# Shaping a nanobody against NifZ

The target is the nitrogen fixation protein NifZ from Reinekea.

Target sequence: MNTVANQVPKFAYGDEVRVVKNIRNDGTYQSNIKGRLLARRGRTGFIRHAGYYQQDQIVYQVHFLDTNEIIGCREVELISAKEHWVNNDFEYGDKAVLTVALNLEGQRIASKNDTVTVLAVDRENDEICYRIQIGEHDIDVPARALTLPADETAGLG

Starting nanobody, numbered sequentially along its chain: QVQLVESGGGLVQAGGSLRLSCAASGFTGSVWRMEWYRQAPGKEREGVASISLSGHGTRYADSVKGRFTISRDNAKNTVYLQMNSLKPEDTAVYYCNVQDISPDGTLTNYWGQGTQVTVSA

Every structure here, and every gain, loss or tie in binding, is a computational estimate rather than a measurement.

## CDR3 along the target strand, with changes in neighboring loops

In the starting binder, the first reference, S54 has no steady partner, I101 rests on target P142, and T108 lies against target N103. Where does a variant with S54E, I101Y and T108E stand?

Behind the reference in predicted binding. Y101 shifts to target V100 and E108 hydrogen-bonds to target N103, but E54 sits near target D126, and binder S30 loses its hydrogen bond to target R144. Repulsion between the acidic side chains may contribute, though no change is isolated.

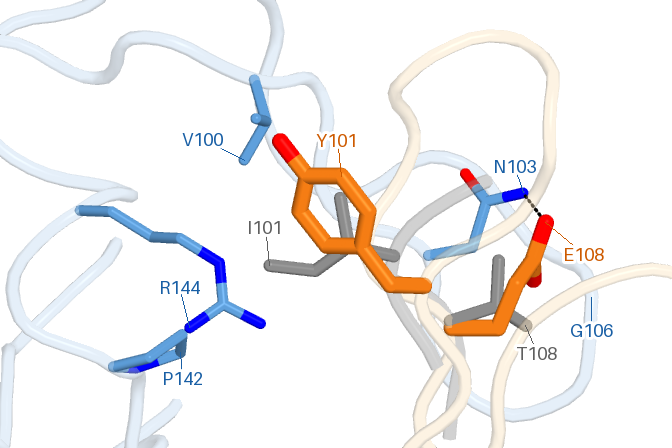
I101Y and T108E near target V100, N103 and P142, with old side chains gray, new ones orange and target residues blue. Each close-up shows one of several predicted models, with close polar atoms joined by dashes; the text follows the consensus of the predictions, so the two can differ.

Binder G105 makes a backbone hydrogen bond with target A101, while T106 touches target A101 and N103. Suppose someone claims that G105D with T106P makes a better binder: agree or disagree?

Disagree; predicted binding is far worse, and the binder cannot be placed reliably. Proline restricts the backbone and aspartate adds a charge, so either might disturb the pairing with the target strand.

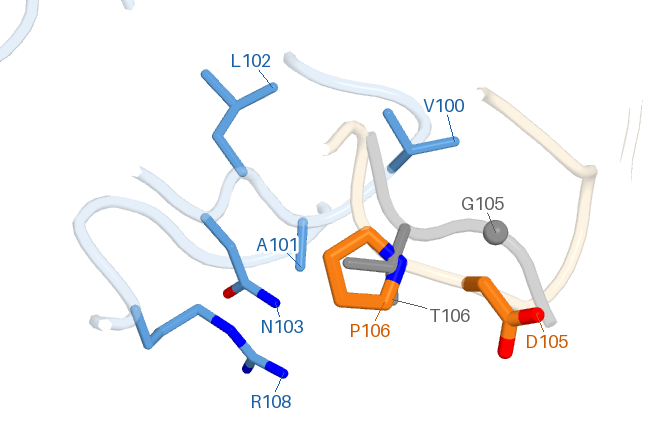
G105D and T106P beside target V100, A101, L102 and N103.

If you tried S30P, replacing the serine that bonds to target R144, together with G105D and T106P along target A101 and N103, what would you anticipate?

A steep decline in predicted binding, with no dependable model of the complex. The CDR3 pair already fares badly without S30P, so this says little about position 30.

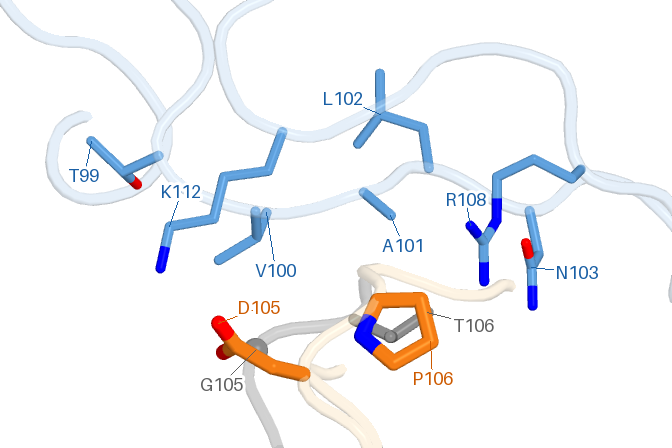
G105D and T106P with target T99 through N103, R108 and K112.

Binder S52 has no lasting contact, G105 pairs with target A101, and T108 touches target N103. Might a variant with S52D, G105Y and T108V bind more poorly, or better?

Much poorer binding is expected. No trustworthy bound arrangement emerges. Tyrosine may be too bulky for the glycine's place, but either other change could be responsible.

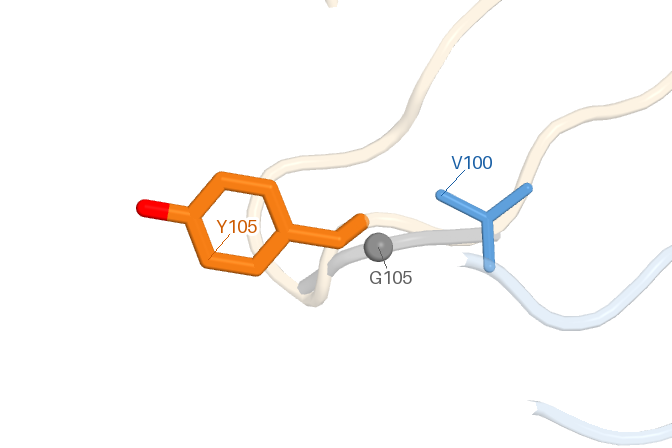
G105Y next to target V100.

Binder L107 pairs its backbone with target A101 and N103 and lays its side chain on target L102 and V141. Is L107S, combined with G105D beside target A101, a gain or a loss?

Seemingly a large loss in predicted binding, and the binder's position becomes uncertain. Small, polar serine probably cannot cover the nonpolar patch under the leucine, although G105D may share the blame.

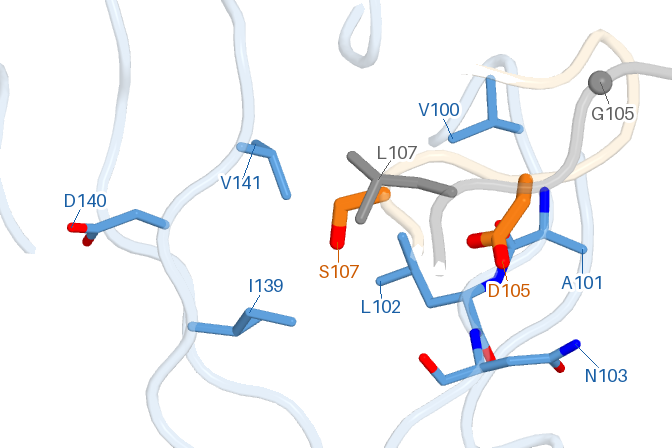
L107S and G105D, overlaid on the reference pose, near target A101, L102 and V141.

What consequence does L107W alone have, replacing the leucine that rests on target L102 and V141?

Predicted binding becomes weaker. W107 keeps the backbone bonds and still touches target L102, but trades target V141 for P142. Binder W32 and W111 gain hydrogen bonds to target E127 and E105, respectively, while binder S30 lets go of target R144 and binder I101 of target P142. In this setting, the larger ring seems to fit only by shifting its neighbors.

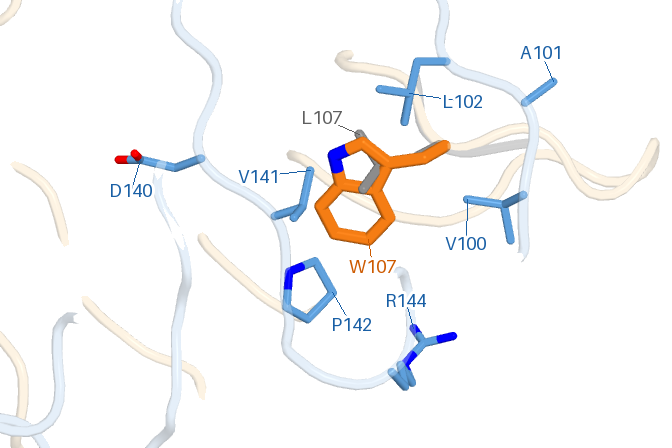
L107W among target L102, V141, P142 and R144.

Binder T106 lies against target A101 and N103, and L107 covers target L102 and V141. Where does the variant with T106S and L107S stand?

Far behind the reference in computed binding, with a placement too uncertain to read contacts from. Both changes remove nonpolar surface, which may leave the backbone pairing poorly supported.

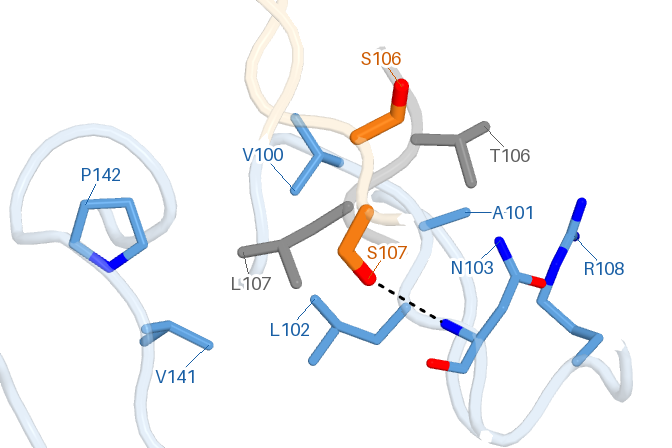
T106S and L107S near target A101, L102, N103 and V141.

Binder T108 leans on target N103. Would you agree or disagree that T108S makes a better binder?

Agree, it is predicted to bind better, and this variant becomes the reference. S108 only grazes target N103, while binder W111, in the framework, gains a hydrogen bond to target E105. Removing threonine's methyl group may let the loop settle more comfortably along the strand.

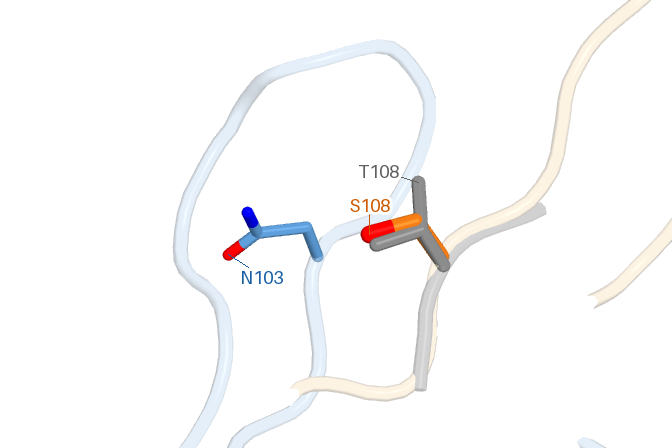
T108S beside target N103.

## The CDR loops around target V100, E105 and R144

In this reference, binder S30 in CDR1 just brushes target R144, and Q99 in CDR3 scarcely reaches target D140. If you tried S30Q with Q99K, what would you anticipate?

Essentially no change in predicted binding, so neither is kept. Q30 hydrogen-bonds to target R144, but K99 finds no steady partner. An opposite charge nearby does not guarantee a salt bridge.

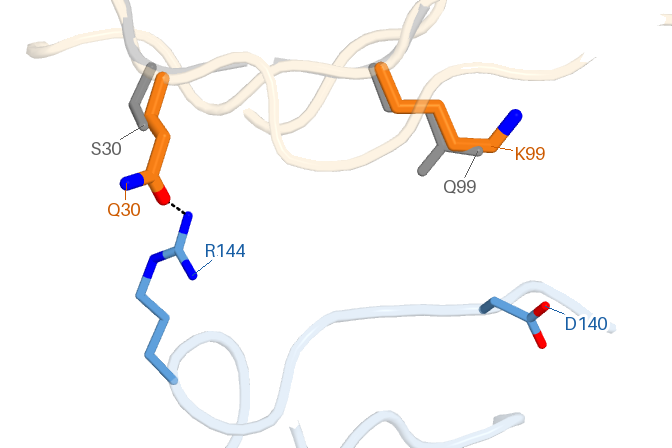
S30Q and Q99K with target R144 and D140.

Binder I101 lightly touches target V100, P142 and R144, T106 meets target A101 and N103, and L107 covers target L102, V141 and P142. Might I101L, T106S and L107S together weaken or strengthen binding?

Far weaker binding is expected, and the model offers no reliable complex. The two serines fare as badly without I101L, which again suggests that the lost nonpolar contact matters.

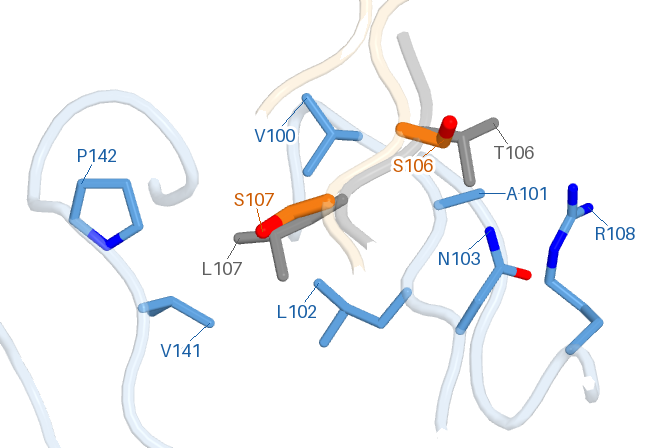
T106S and L107S facing target A101 through N103, V141 and P142.

Binder N109, in CDR3, rests on target L104 and hydrogen-bonds to the backbone of target E105. Is N109D a gain or a loss?

Seemingly neither; the prediction is a wash, and the reference stays. D109 keeps those contacts and adds a backbone bond with target N103. However, its charge sits near acidic target E105, which loses its hydrogen bond with binder W111. These effects may cancel.

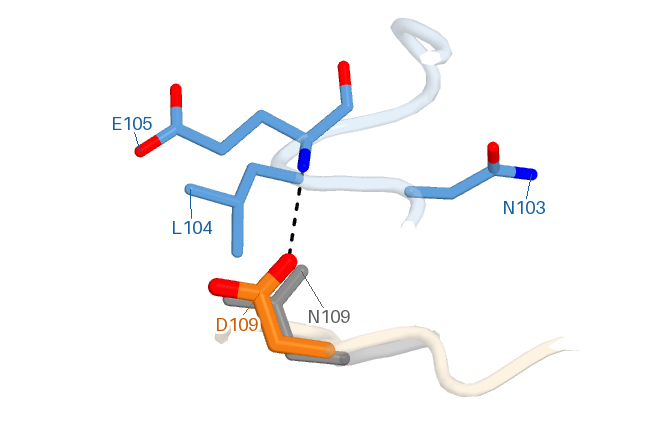
N109D alongside target N103, L104 and E105.

What consequence does N109H have, at the same spot against target L104 and E105?

Computed binding becomes much weaker, with no convincing placement of the binder. Aspartate is close to asparagine in size and shape, whereas histidine's ring may be too large for this site.

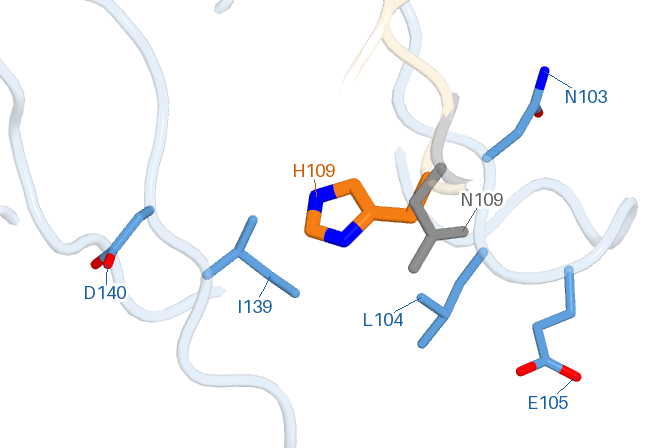
N109H near target L104, E105, I139 and D140.

Binder L53, in CDR2, makes no consistent contact with the target. Where does the L53K variant stand?

Level with the reference in predicted binding, and it is not carried forward. K53 finds no partner either, so this side chain probably lies outside the working interface.

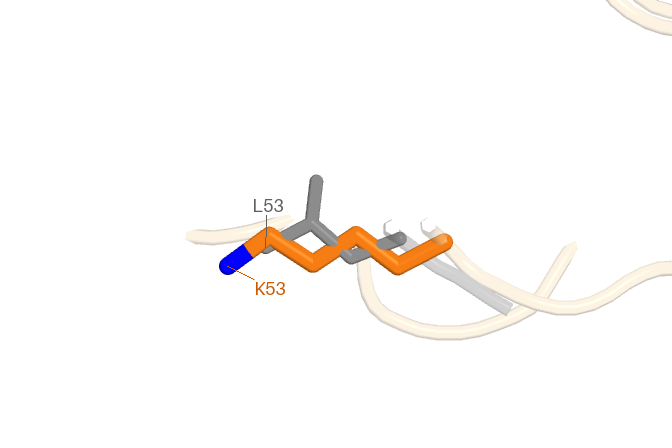
L53K, with no target residue close enough to draw.

Binder G105 holds target A101 through its backbone. Suppose the claim is that G105A binds better: agree or disagree?

Disagree; predicted binding is about equal, and glycine stays. A105 preserves the backbone bond and reaches target V100, while binder L107 loses touch with target P142. The position apparently does not require glycine's flexibility.

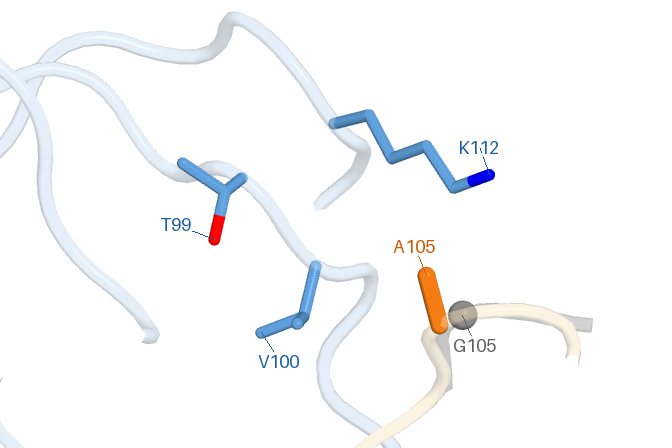
G105A near target T99, V100 and K112.

Binder S30 only skims target R144, and N109 contacts target L104 and E105. If you tried S30Y with N109D, what would you anticipate?

An improvement in predicted binding, and both changes enter the reference. Y30 lies against target R144, as binder I101 now does, and D109 keeps the asparagine's contacts. Binder R59 gains a salt bridge to target E124, while binder W111 leaves target E105. Since N109D alone is neutral, tyrosine probably drives the gain, perhaps by offering arginine a broad aromatic surface.

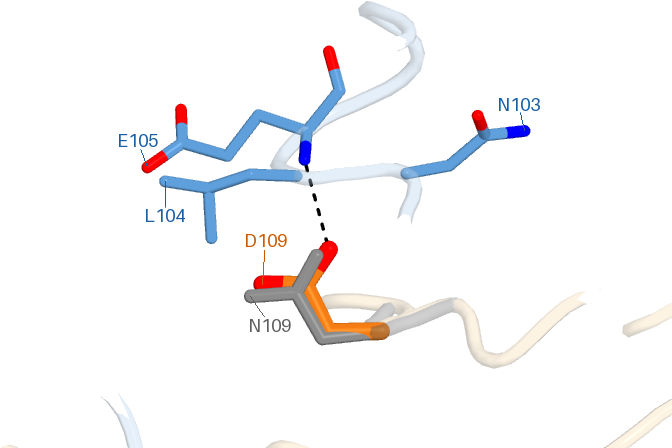
N109D with target N103, L104 and E105.

## The patch at target L102 and V141 and its surroundings

Binder Y30 rests on target R144, S54 has a backbone hydrogen bond to target E127, and L107 covers target L102, V141 and P142. Might a variant with Y30H, S54K and L107N bind more poorly, or better?

Much poorer binding is expected, and its contacts cannot be modelled with confidence. Like serine, asparagine would put a polar group on the nonpolar patch. That is a plausible cause, though the three changes are not separated.

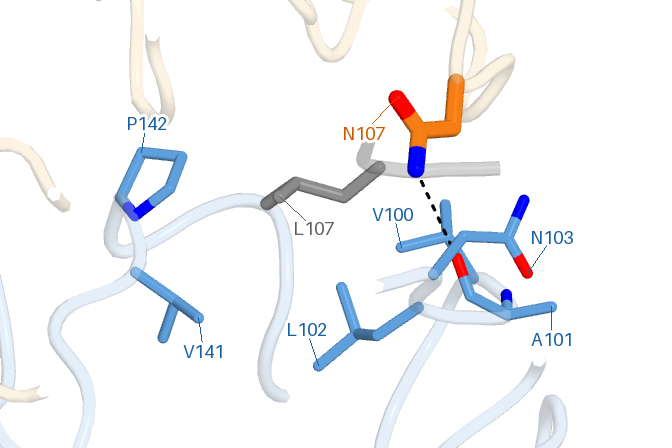
L107N amid target L102, N103, V141 and P142.

Binder G105 pairs with target A101, T106 touches target A101 and N103, and L107 covers target L102, V141 and P142. Are G105M, T106I and L107W together a gain or a loss?

Seemingly a gain in predicted binding, and all three are kept. The backbone bonds persist, M105 reaches target V100, and I106 lies on target N103. W107 spreads across target L102, N103, L104, I139 and V141. Binder Y30 also gains a hydrogen bond to target E127 and binder I101 meets target V100, although binder D109 nears the like charge of target E105. L107W alone sets the starting design back, so its fit here may depend on its new neighbors or on the earlier changes.

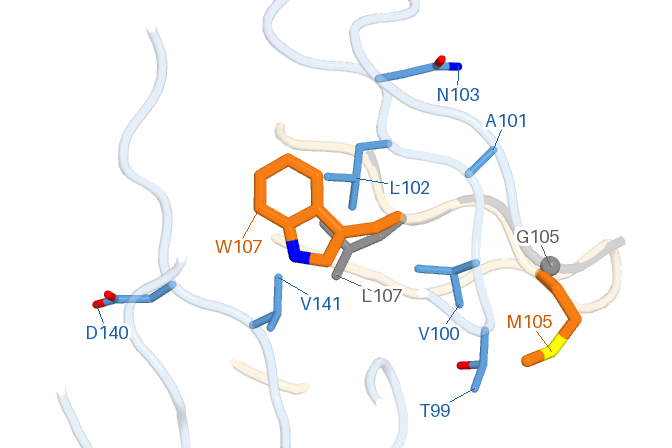
G105M and L107W against target V100, A101, L102, N103 and V141.

## The interface as a whole

The best design carries S30Y, G105M, T106I, L107W, T108S and N109D. It is predicted to bind far better than the start, with a confidently modelled interface.

Final sequence: QVQLVESGGGLVQAGGSLRLSCAASGFTGYVWRMEWYRQAPGKEREGVASISLSGHGTRYADSVKGRFTISRDNAKNTVYLQMNSLKPEDTAVYYCNVQDISPDMIWSDYWGQGTQVTVSA

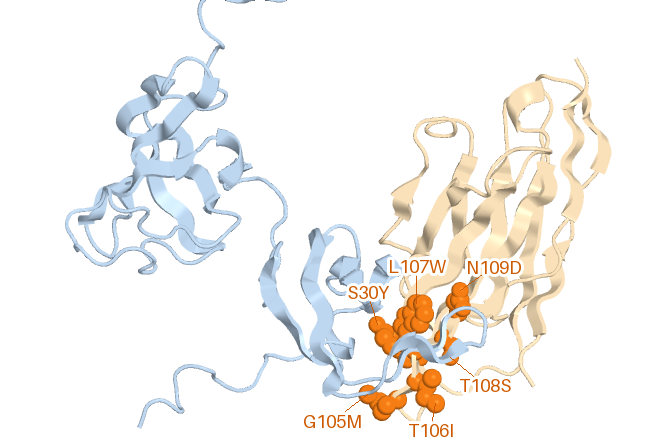
The final complex, with the target pale blue, the binder pale orange and side chains that differ from the start as orange spheres.

What does NifZ want from a binder?

The predictions favor a CDR3 whose backbone at 105 and 107 pairs with target A101 and N103, supported by nonpolar side chains. Binder position 107 suits leucine or, in the company of M105 and I106, tryptophan. They also favor a small serine at 108 and asparagine or aspartate at 109.

Around that strand, the best model sets binder Y30 against target R144, binder I101 on target V100, P142 and R144, and binder W32 over target C129 and D140 through P142. Binder R33 and R59 form salt bridges with target D140 and D122, respectively, though neither they nor W32 are varied here.

The predictions argue against histidine at binder position 109. They also disfavor combinations containing serine or asparagine at 107, proline or serine at 106, or aspartate or tyrosine at 105, although none of those changes is tested alone.